A binder for this site on bacterial archease must fit a surface where charged and nonpolar groups lie side by side. The end of a helix and a neighbouring loop present glutamate and arginine, which are costly to take out of water, among phenylalanine and proline rings, which are favorable to bury. The binder here is a nanobody. All structures and outcomes described are computed predictions, and none has been tested by experiment.

Target sequence: MKKYEIFDHTADMGVRVFGRTVEEVFVNAAYALFDQWTDLRKVRKQISQEISIRGSDREDLLIRWLGELLFLGESRGFLFKEFTIRRLDSTSLRAIARGEIFDPSRHSFKTEIKAVTYHQVEVKEVDGKWEGRVIFDI

Starting nanobody: QVQLQESGGGLVQAGGSLRLSCAASGTLSNVRYMGWYRQAPGKERELVAGIFGSGYLVYADSVKSRFTISRDNAKNTVYLQMNSLKPEDTAVYYCAATFRRDPSTAYWGQGTQVTVSS

Co-folded model of the target and the binder:
């Protein structure tokens, strides 16, 4: 099963995310964010960051999860390639993200991602599996 | 074309101080990252210190208590204050920068020599 696909959304980037569980949708959404942002083949798993998020519902949690990851990447230079969900319920998330700090001799950015938006965000079960939708402002 | 120019290198006695400067010129705007790297003969280039556009700082463990990186946002210039210098700090020091409008490209300076004598 593929992790995600891109779809056209005017000047923004639409991402459809797939998973066998809701946790896997969150993992694959995070993967999609960094896979679009940098070349993950050049990212090593040297460090880890523990991430805890609270939200009002599953869609809000997804946006806050991706927003925190974008913040860590944009503001502190973290490039993550692997994600482990430790706990996910309807209002909270605990996870570990693994990667390394940006190194200009090995890494570059492919696309500028300005924000993770709430526009058309969705997390739903489809035919016994899970799908997510998120729009990145680029 | 962006060009980076390092300055402030030289010969100094152990225990002394130097301040390196790196100025970016050209038509690109909004620095995403600027950093200092060093390379001693026969060794790989290694991180010394870096500063992200957000102000977040990174340092190599070997320099963390002795070196301070800072930035003049208006001039796209980064500084490295190097205190308590040791002979093992001897290297060519390079400035690197990346910019938001050219995200796939890292720019590197020509380097400035720092020599610390015992």
């Amino acid at each position: 099963m593929k992790k995600y696909e891109i779809f056209d959304h005017t000047a923004d980037m639409g991402v459809r995310v797939f998973g066998r569980t809701v946790e896997e949708v969150f993992v694959n959404a995070a993967y999609a964010l960094f896979d679009q942002w940098t070349d993950l083949r050049k990212v090593r798993k040297q460090i880890s960051q523990e991430i805890s998020i609270r939200g009002s519902d599953r869609e809000d949690l997804l946006i806050r999860w991706l927003g925190e990851l974008l913040f860590l990447g944009e503001s502190r230079g973290f490039l993550f390639k692997e994600f482990t969900i430790r706990r996910l319920d309807s209002t909270s998330l605990r996870a570990i993200a693994r990667g390394e700090i940006f190194d200009p001799s090995r890494h570059s950015f492919k696309t500028e991602i300005k924000a993770v938006t709430y526009h058309q965000v969705e997390v739903k079960e489809v035919d016994g599996k899970w799908e997510g939708r998120v729009i990145f402002d680029i | 074309q962006v060009q980076l120019q390092e300055s402030g290198g030289g010969l100094v006695q152990a225990g002394g101080s130097l301040r390196l400067s790196c100025a970016a010129s050209g038509t690109l705007s909004n620095v995403r990252y600027m950093g200092w790297y060093r390379q001693a003969p026969g060794k790989e280039r290694e991180l010394v210190a870096g500063i992200f556009g957000s102000g977040y700082l990174v340092y190599a463990d070997s320099v963390k208590s002795r070196f301070t990186i800072s930035r003049d946002n208006a001039k796209n210039t980064v500084y490295l204050q190097m205190n308590s210098l040791k002979p093992e700090d001897t290297a060519v020091y390079y400035c690197a920068a990346t910019f938001r409008r050219d995200p796939s490209t890292a720019y590197w300076g020509q380097g400035t020599q720092v020599t610390v004598s015992s």

Residues are numbered sequentially along each chain, not by an antibody scheme. At the start, binder Phe52, Ser54 and Tyr56 in CDR2 meet the helix end around target Ser75 and Arg76. Binder Tyr33 in CDR1 and the framework residues Tyr37 and Trp108 gather around target Pro104. Binder Arg32 and Arg100 both pair with target Glu74.

The first mutant is R32Y+S104P. Besides its salt bridge, binder Arg32 rests on target Phe109, while binder Ser104 in CDR3 only grazes target Ser108 and Phe109. Once the pair is introduced, the nanobody becomes a tighter binder in the prediction, and both changes are carried forward. Tyr32 hydrogen-bonds to the backbone of target Gly73 and lies against target Glu74, Phe102 and Phe109; the new proline also meets Phe109. This packing probably outweighs the loss of the binder's Arg100 salt bridge to target Glu112 and its backbone hydrogen bond to target Phe109, though neither change can be credited alone.

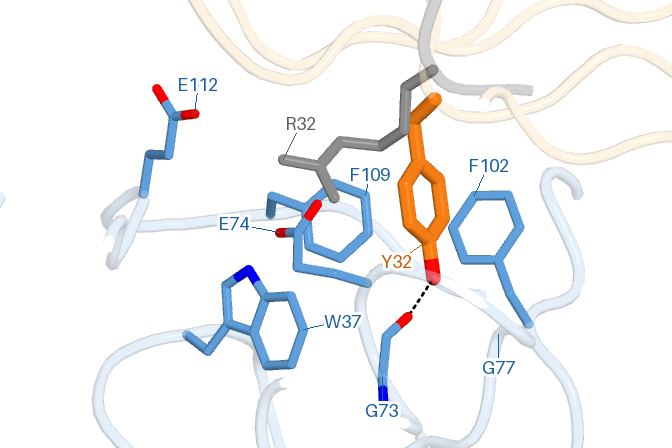
R32Y, with the old side chain gray, the new one orange, and target residues including Gly73, Glu74, Phe102 and Phe109 blue. Dashes in these pictures mark polar contacts in a single prediction; the text counts only contacts that most of the models share.

Y32P+Y56K replaces that tyrosine along with binder Tyr56, which leans on target Arg76. This form is predicted to grip the target far less tightly than the best design so far, and no reliable binding arrangement emerges. Proline removes the aromatic ring and constrains the backbone, while lysine may be repelled by the target's arginine.

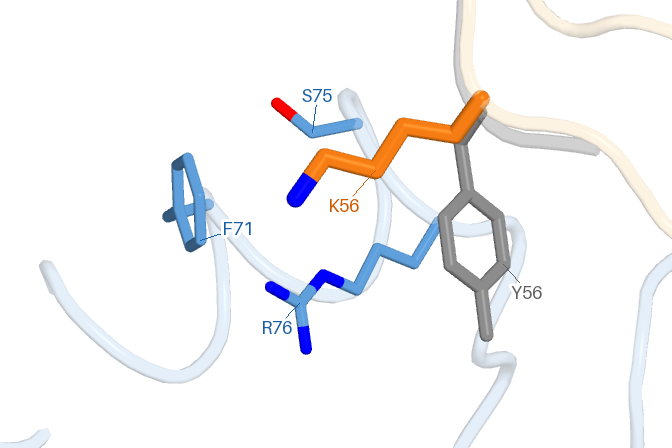
Y56K overlaid on the earlier pose, near target Phe71, Ser75 and Arg76.

F52M changes the binder ring that spans target Arg76, Gly77 and Phe102. As long as F52M is included, the binder is expected to fall far short of the best design so far. Methionine touches target Ser75, Arg76 and Gly77 but no longer Phe102, suggesting that a broad, rigid ring is needed to join helix and loop.

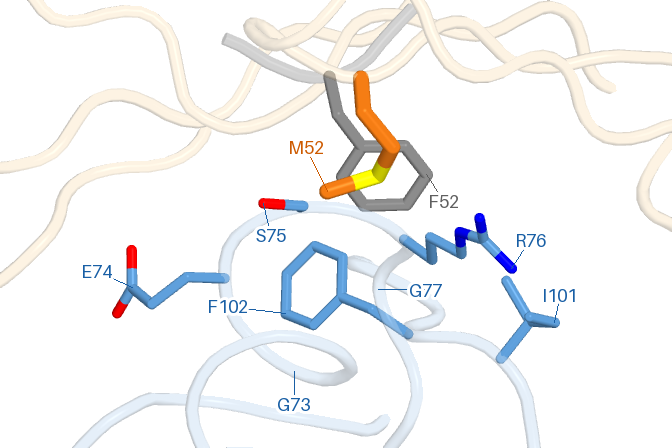
F52M beside target Ser75, Arg76, Gly77 and Phe102.

R101G removes a CDR3 side chain that has no lasting contact with the target. With this change, the nanobody becomes a tighter predicted binder, and the glycine is kept. It just brushes target Glu112, and binder Phe52 now also reaches target Ile101. The benefit may be indirect, with glycine letting CDR3 settle with less strain.

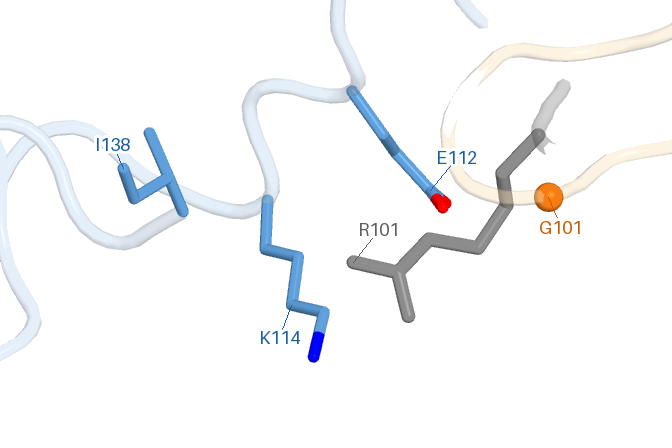
R101G near target Glu112, Lys114 and Ile138.

Y33D+Y56L alters binder Tyr33, which covers target Phe102 and Pro104, and binder Tyr56, against target Arg76. This form has a much weaker computed grip than the best design so far. It has no dependable placement, plausibly because a carboxylate is a poor partner for nonpolar rings, although the leucine may contribute.

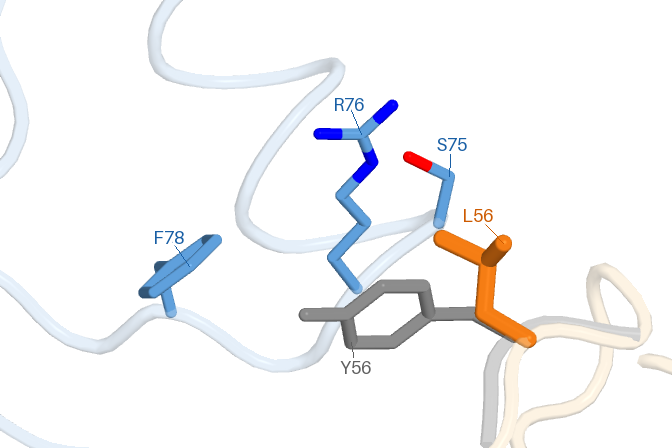
Y56L overlaid on the earlier pose, near target Ser75, Arg76 and Phe78.

F52L+D102A replaces binder Phe52, now touching target Arg76, Gly77, Ile101 and Phe102, and binder Asp102, which skims target Thr111 and Glu112. With both included, the binder is predicted to trail the best design so far by a wide margin. Its position is uncertain; leucine may be too small to cover what the ring does.

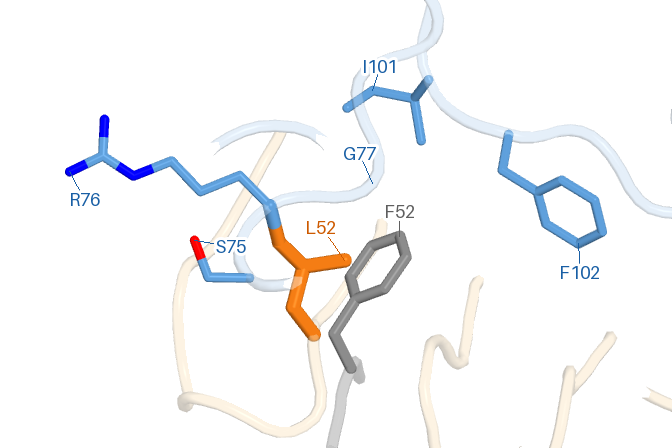
F52L among target Arg76, Gly77, Ile101 and Phe102.

F52L+D102E changes the same two binder residues, this time preserving the negative charge near target Thr111 and Glu112. Once these are introduced, predicted binding becomes far weaker, again without a well-defined complex. Keeping the charge brings no rescue, which casts suspicion on the shared leucine without isolating it.

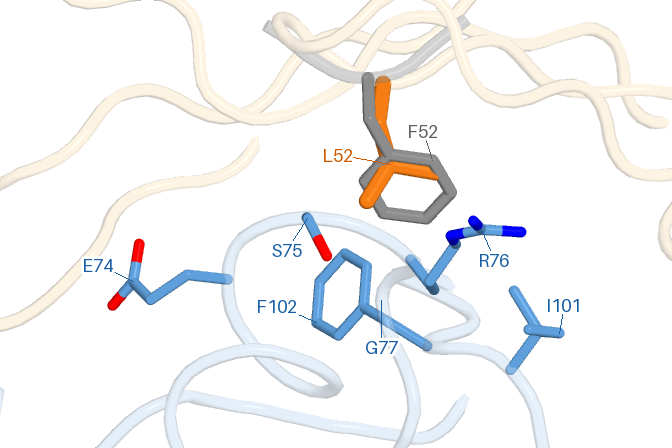
F52L with target Glu74, Ser75, Arg76, Gly77, Ile101 and Phe102.

S54R enlarges a binder serine that sits against target Ser75 and hydrogen-bonds to its backbone. The S54R form is modelled as gripping less tightly than the best design so far. Arginine still touches target Ser75 but loses the hydrogen bond, and a new one from binder Tyr56 to target Arg76 apparently does not compensate.

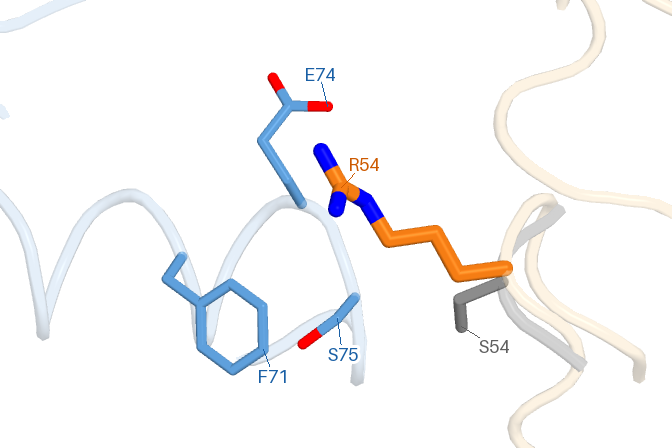
S54R near target Phe71, Glu74 and Ser75.

Y33D, now alone, replaces the binder ring over target Phe102 and Pro104. As long as it is included, the binder is expected to underperform the best design so far severely. The nanobody docks differently, and its Asp33 finds no stable partner. The aspartate is thus damaging without Y56L, probably because it removes nonpolar cover and resists burial.

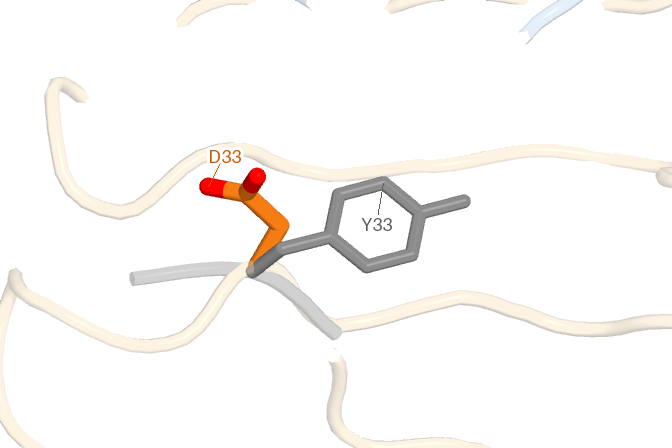
Y33D with the old binder overlaid on the new pose, and no target residue close enough to be drawn.

Y33K+G101Y replaces the same ring together with binder Gly101, at the edge of target Glu112. With the pair introduced, the nanobody becomes a much weaker predicted binder. It shifts: its Lys33 meets target Ile101, its Tyr101 makes no sustained contact, and its Phe52 leaves target Phe102. A new salt bridge from binder Glu44 to target Arg44 seems a poor exchange for the aromatic packing.

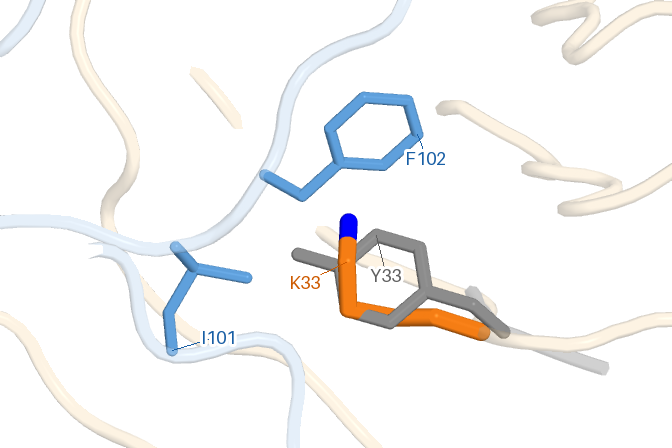
Y33K near target Ile101 and Phe102, with the old binder overlaid on the new pose.

Y32K+R100I changes binder Tyr32, set among target Gly73, Glu74, Phe102 and Phe109, and binder Arg100, the partner of target Glu74. This form is computed to hold the target far less tightly, and it cannot be placed with confidence. Losing the ring, the salt bridge or both could be responsible.

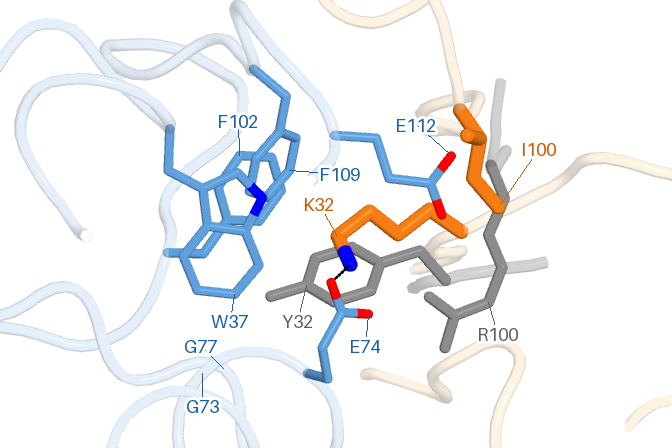
Y32K+R100I near target Gly73, Glu74, Phe102, Phe109 and Glu112.

Y32R+M34A returns arginine to that tyrosine's niche and shortens binder Met34, which has no regular target contact. With both included, the binder is predicted to lag far behind the best design so far. Arg32 forms salt bridges with target Glu74 and Glu112, and binder Arg100 regains the latter. These ion pairs may be worth less than tyrosine's contacts with target Gly73 and Phe102, though the alanine could also disturb the nanobody's core.

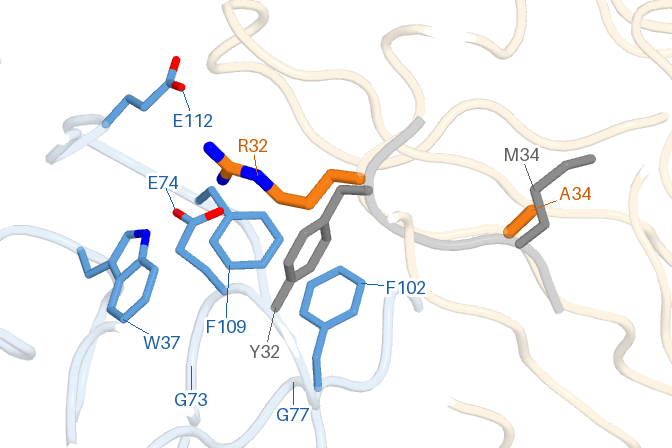
Y32R+M34A near target Glu74, Phe102, Phe109 and Glu112.

S29K+Y32R combines the same reversion with a change at binder Ser29, a CDR1 residue that does not engage the target. Once both are introduced, modelled binding becomes far weaker. Binder Lys29 stays unengaged, Arg32 makes the same salt bridges, and binder Phe52 loses target Ile101. A similar result with a different companion change suggests that the missing tyrosine is the cause.

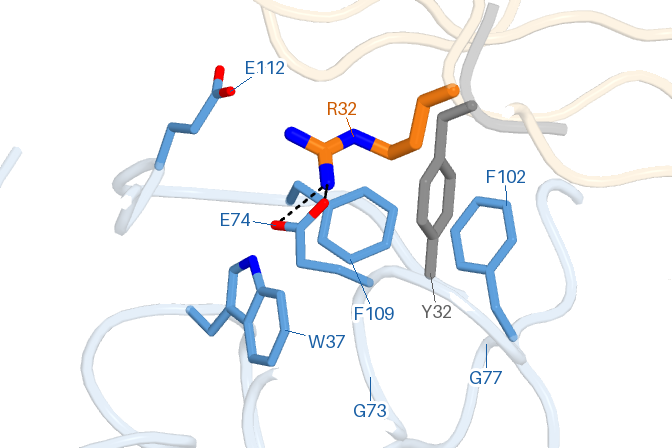
Y32R among target Gly73, Glu74, Phe102, Phe109 and Glu112.

F52M+S54D changes both the binder ring between the target's helix and loop and the serine bonded to target Ser75. This form is predicted to grip much less tightly. Its Asp54 pairs with target Arg76, and its Met52 touches target Arg76 and Ile101, but the binder slides and its Tyr32 loses its packing on target Glu74, Phe102 and Phe109. Since F52M alone is very costly, the aspartate's share is unclear.

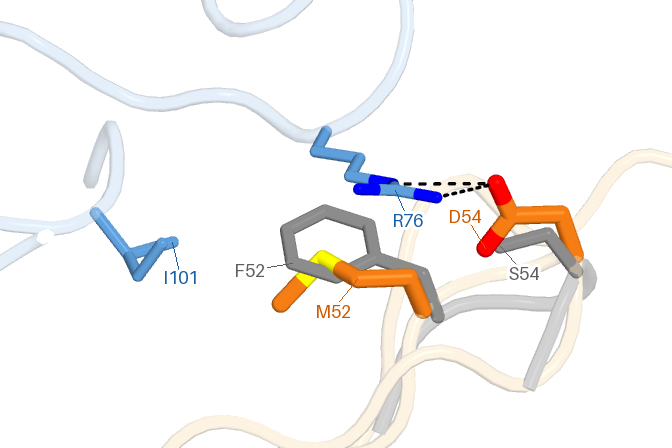
F52M+S54D near target Arg76 and Ile101, with the old binder overlaid on the new pose.

Y32T+S54P replaces the binder residues that hydrogen-bond to the target backbone at Gly73 and Ser75. As long as this pair is included, the binder is expected to fall well below the best design so far, with no trustworthy docking. Threonine probably lacks tyrosine's reach, and proline cannot donate a hydrogen bond.

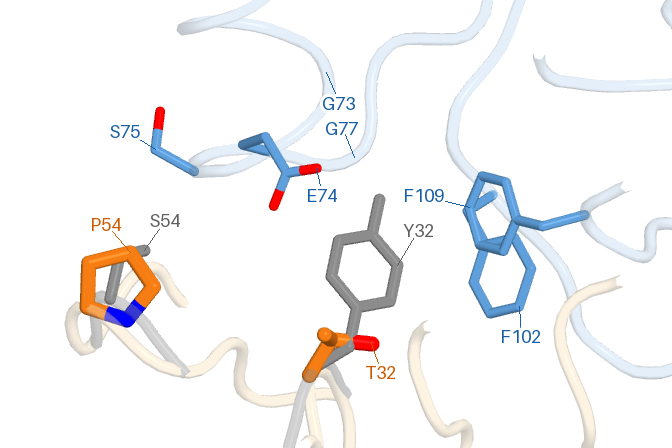
Y32T+S54P overlaid on the earlier pose, near target Gly73, Ser75, Phe102 and Phe109.

D102N+A106T alters CDR3, where binder Asp102 lightly touches target Thr111 and Glu112 and binder Ala106 now lacks a consistent contact. Once these changes are introduced, the nanobody becomes a tighter predicted binder, and both are retained. Asn102 hydrogen-bonds to target Thr111, Thr106 rests on target Pro104, and binder Val58 reaches target Ile101. Removing a negative charge near a glutamate and filling space beside a proline may each help.

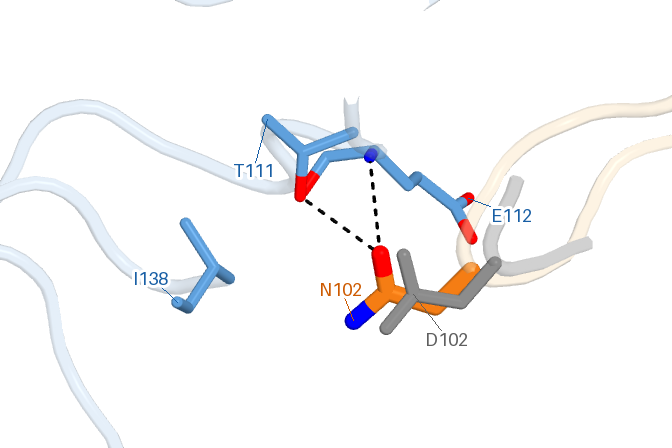
D102N beside target Thr111, Glu112 and Ile138.

F52S+S54T exchanges the binder ring on target Arg76, Gly77, Ile101 and Phe102, and the serine on target Ser75. This form has a far weaker computed grip than the best design so far. Both new residues hydrogen-bond to the backbone of target Ser75, but Ser52 keeps only Arg76 of the ring's partners. Binder Tyr33 loses target Pro104, and CDR3 loses hydrogen bonds to target Thr111 and Glu112. The missing ring is the likelier cause.

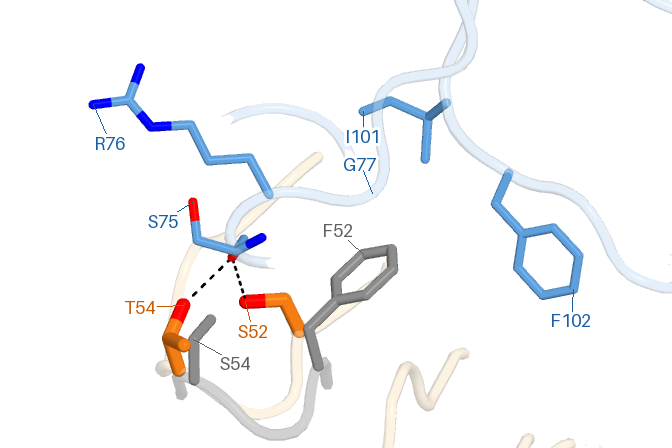
F52S+S54T near target Ser75, Arg76, Gly77, Ile101 and Phe102.

Y33I puts a branched aliphatic side chain in place of the binder ring on target Phe102 and Pro104. With it included, the binder is predicted to underperform the best design so far. Isoleucine keeps target Phe102 but misses Pro104, while binder Phe52 loses target Phe102 and binder Asn102 its hydrogen bond. Nonpolar character appears to do part of tyrosine's job, consistent with the larger penalties for charged replacements.

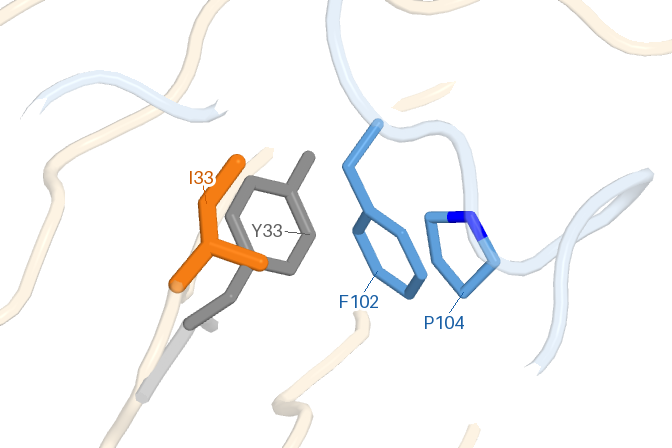
Y33I beside target Phe102 and Pro104.

The best design overall carries R32Y+R101G+D102N+S104P+A106T. It is predicted to bind far better than the starting nanobody, with a confidently modelled interface.

Final sequence: QVQLQESGGGLVQAGGSLRLSCAASGTLSNVYYMGWYRQAPGKERELVAGIFGSGYLVYADSVKSRFTISRDNAKNTVYLQMNSLKPEDTAVYYCAATFRGNPPTTYWGQGTQVTVSS

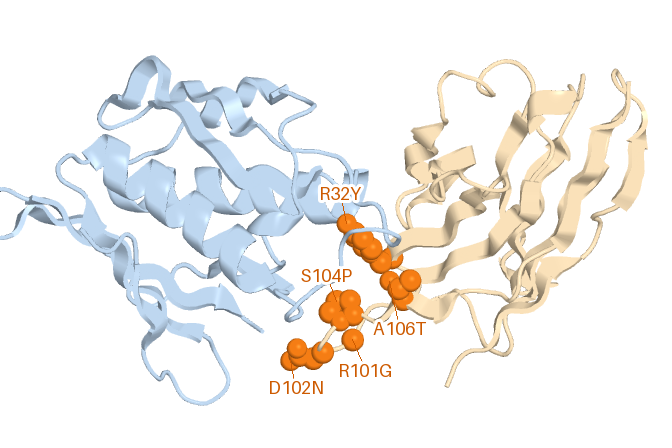
The final complex, with the target pale blue, the binder pale orange and the side chains that differ from the start as orange spheres.

The predictions favor a binder that surrounds target Phe102 with aromatic rings: Tyr32, which also reaches the target's Gly73 backbone and Phe109; Tyr33, which extends to target Pro104; and Phe52, which links the loop to the helix end. Single changes support binder positions 33 and 52, whereas the case for 32 rests on paired changes.

Around this core, they favor a small hydrogen-bond donor, serine, at binder position 54 and glycine at 101. The binder's Asn102, Pro104 and Thr106 add a neutral hydrogen bond and compact packing along the target loop, although each is favored only as part of a pair. Binder Tyr37, Tyr56, Arg100 and Trp108 remain in contact, but their individual worth is untested. What the predictions warn against is replacing the central rings with charged, small or aliphatic side chains, even when new salt bridges appear in return.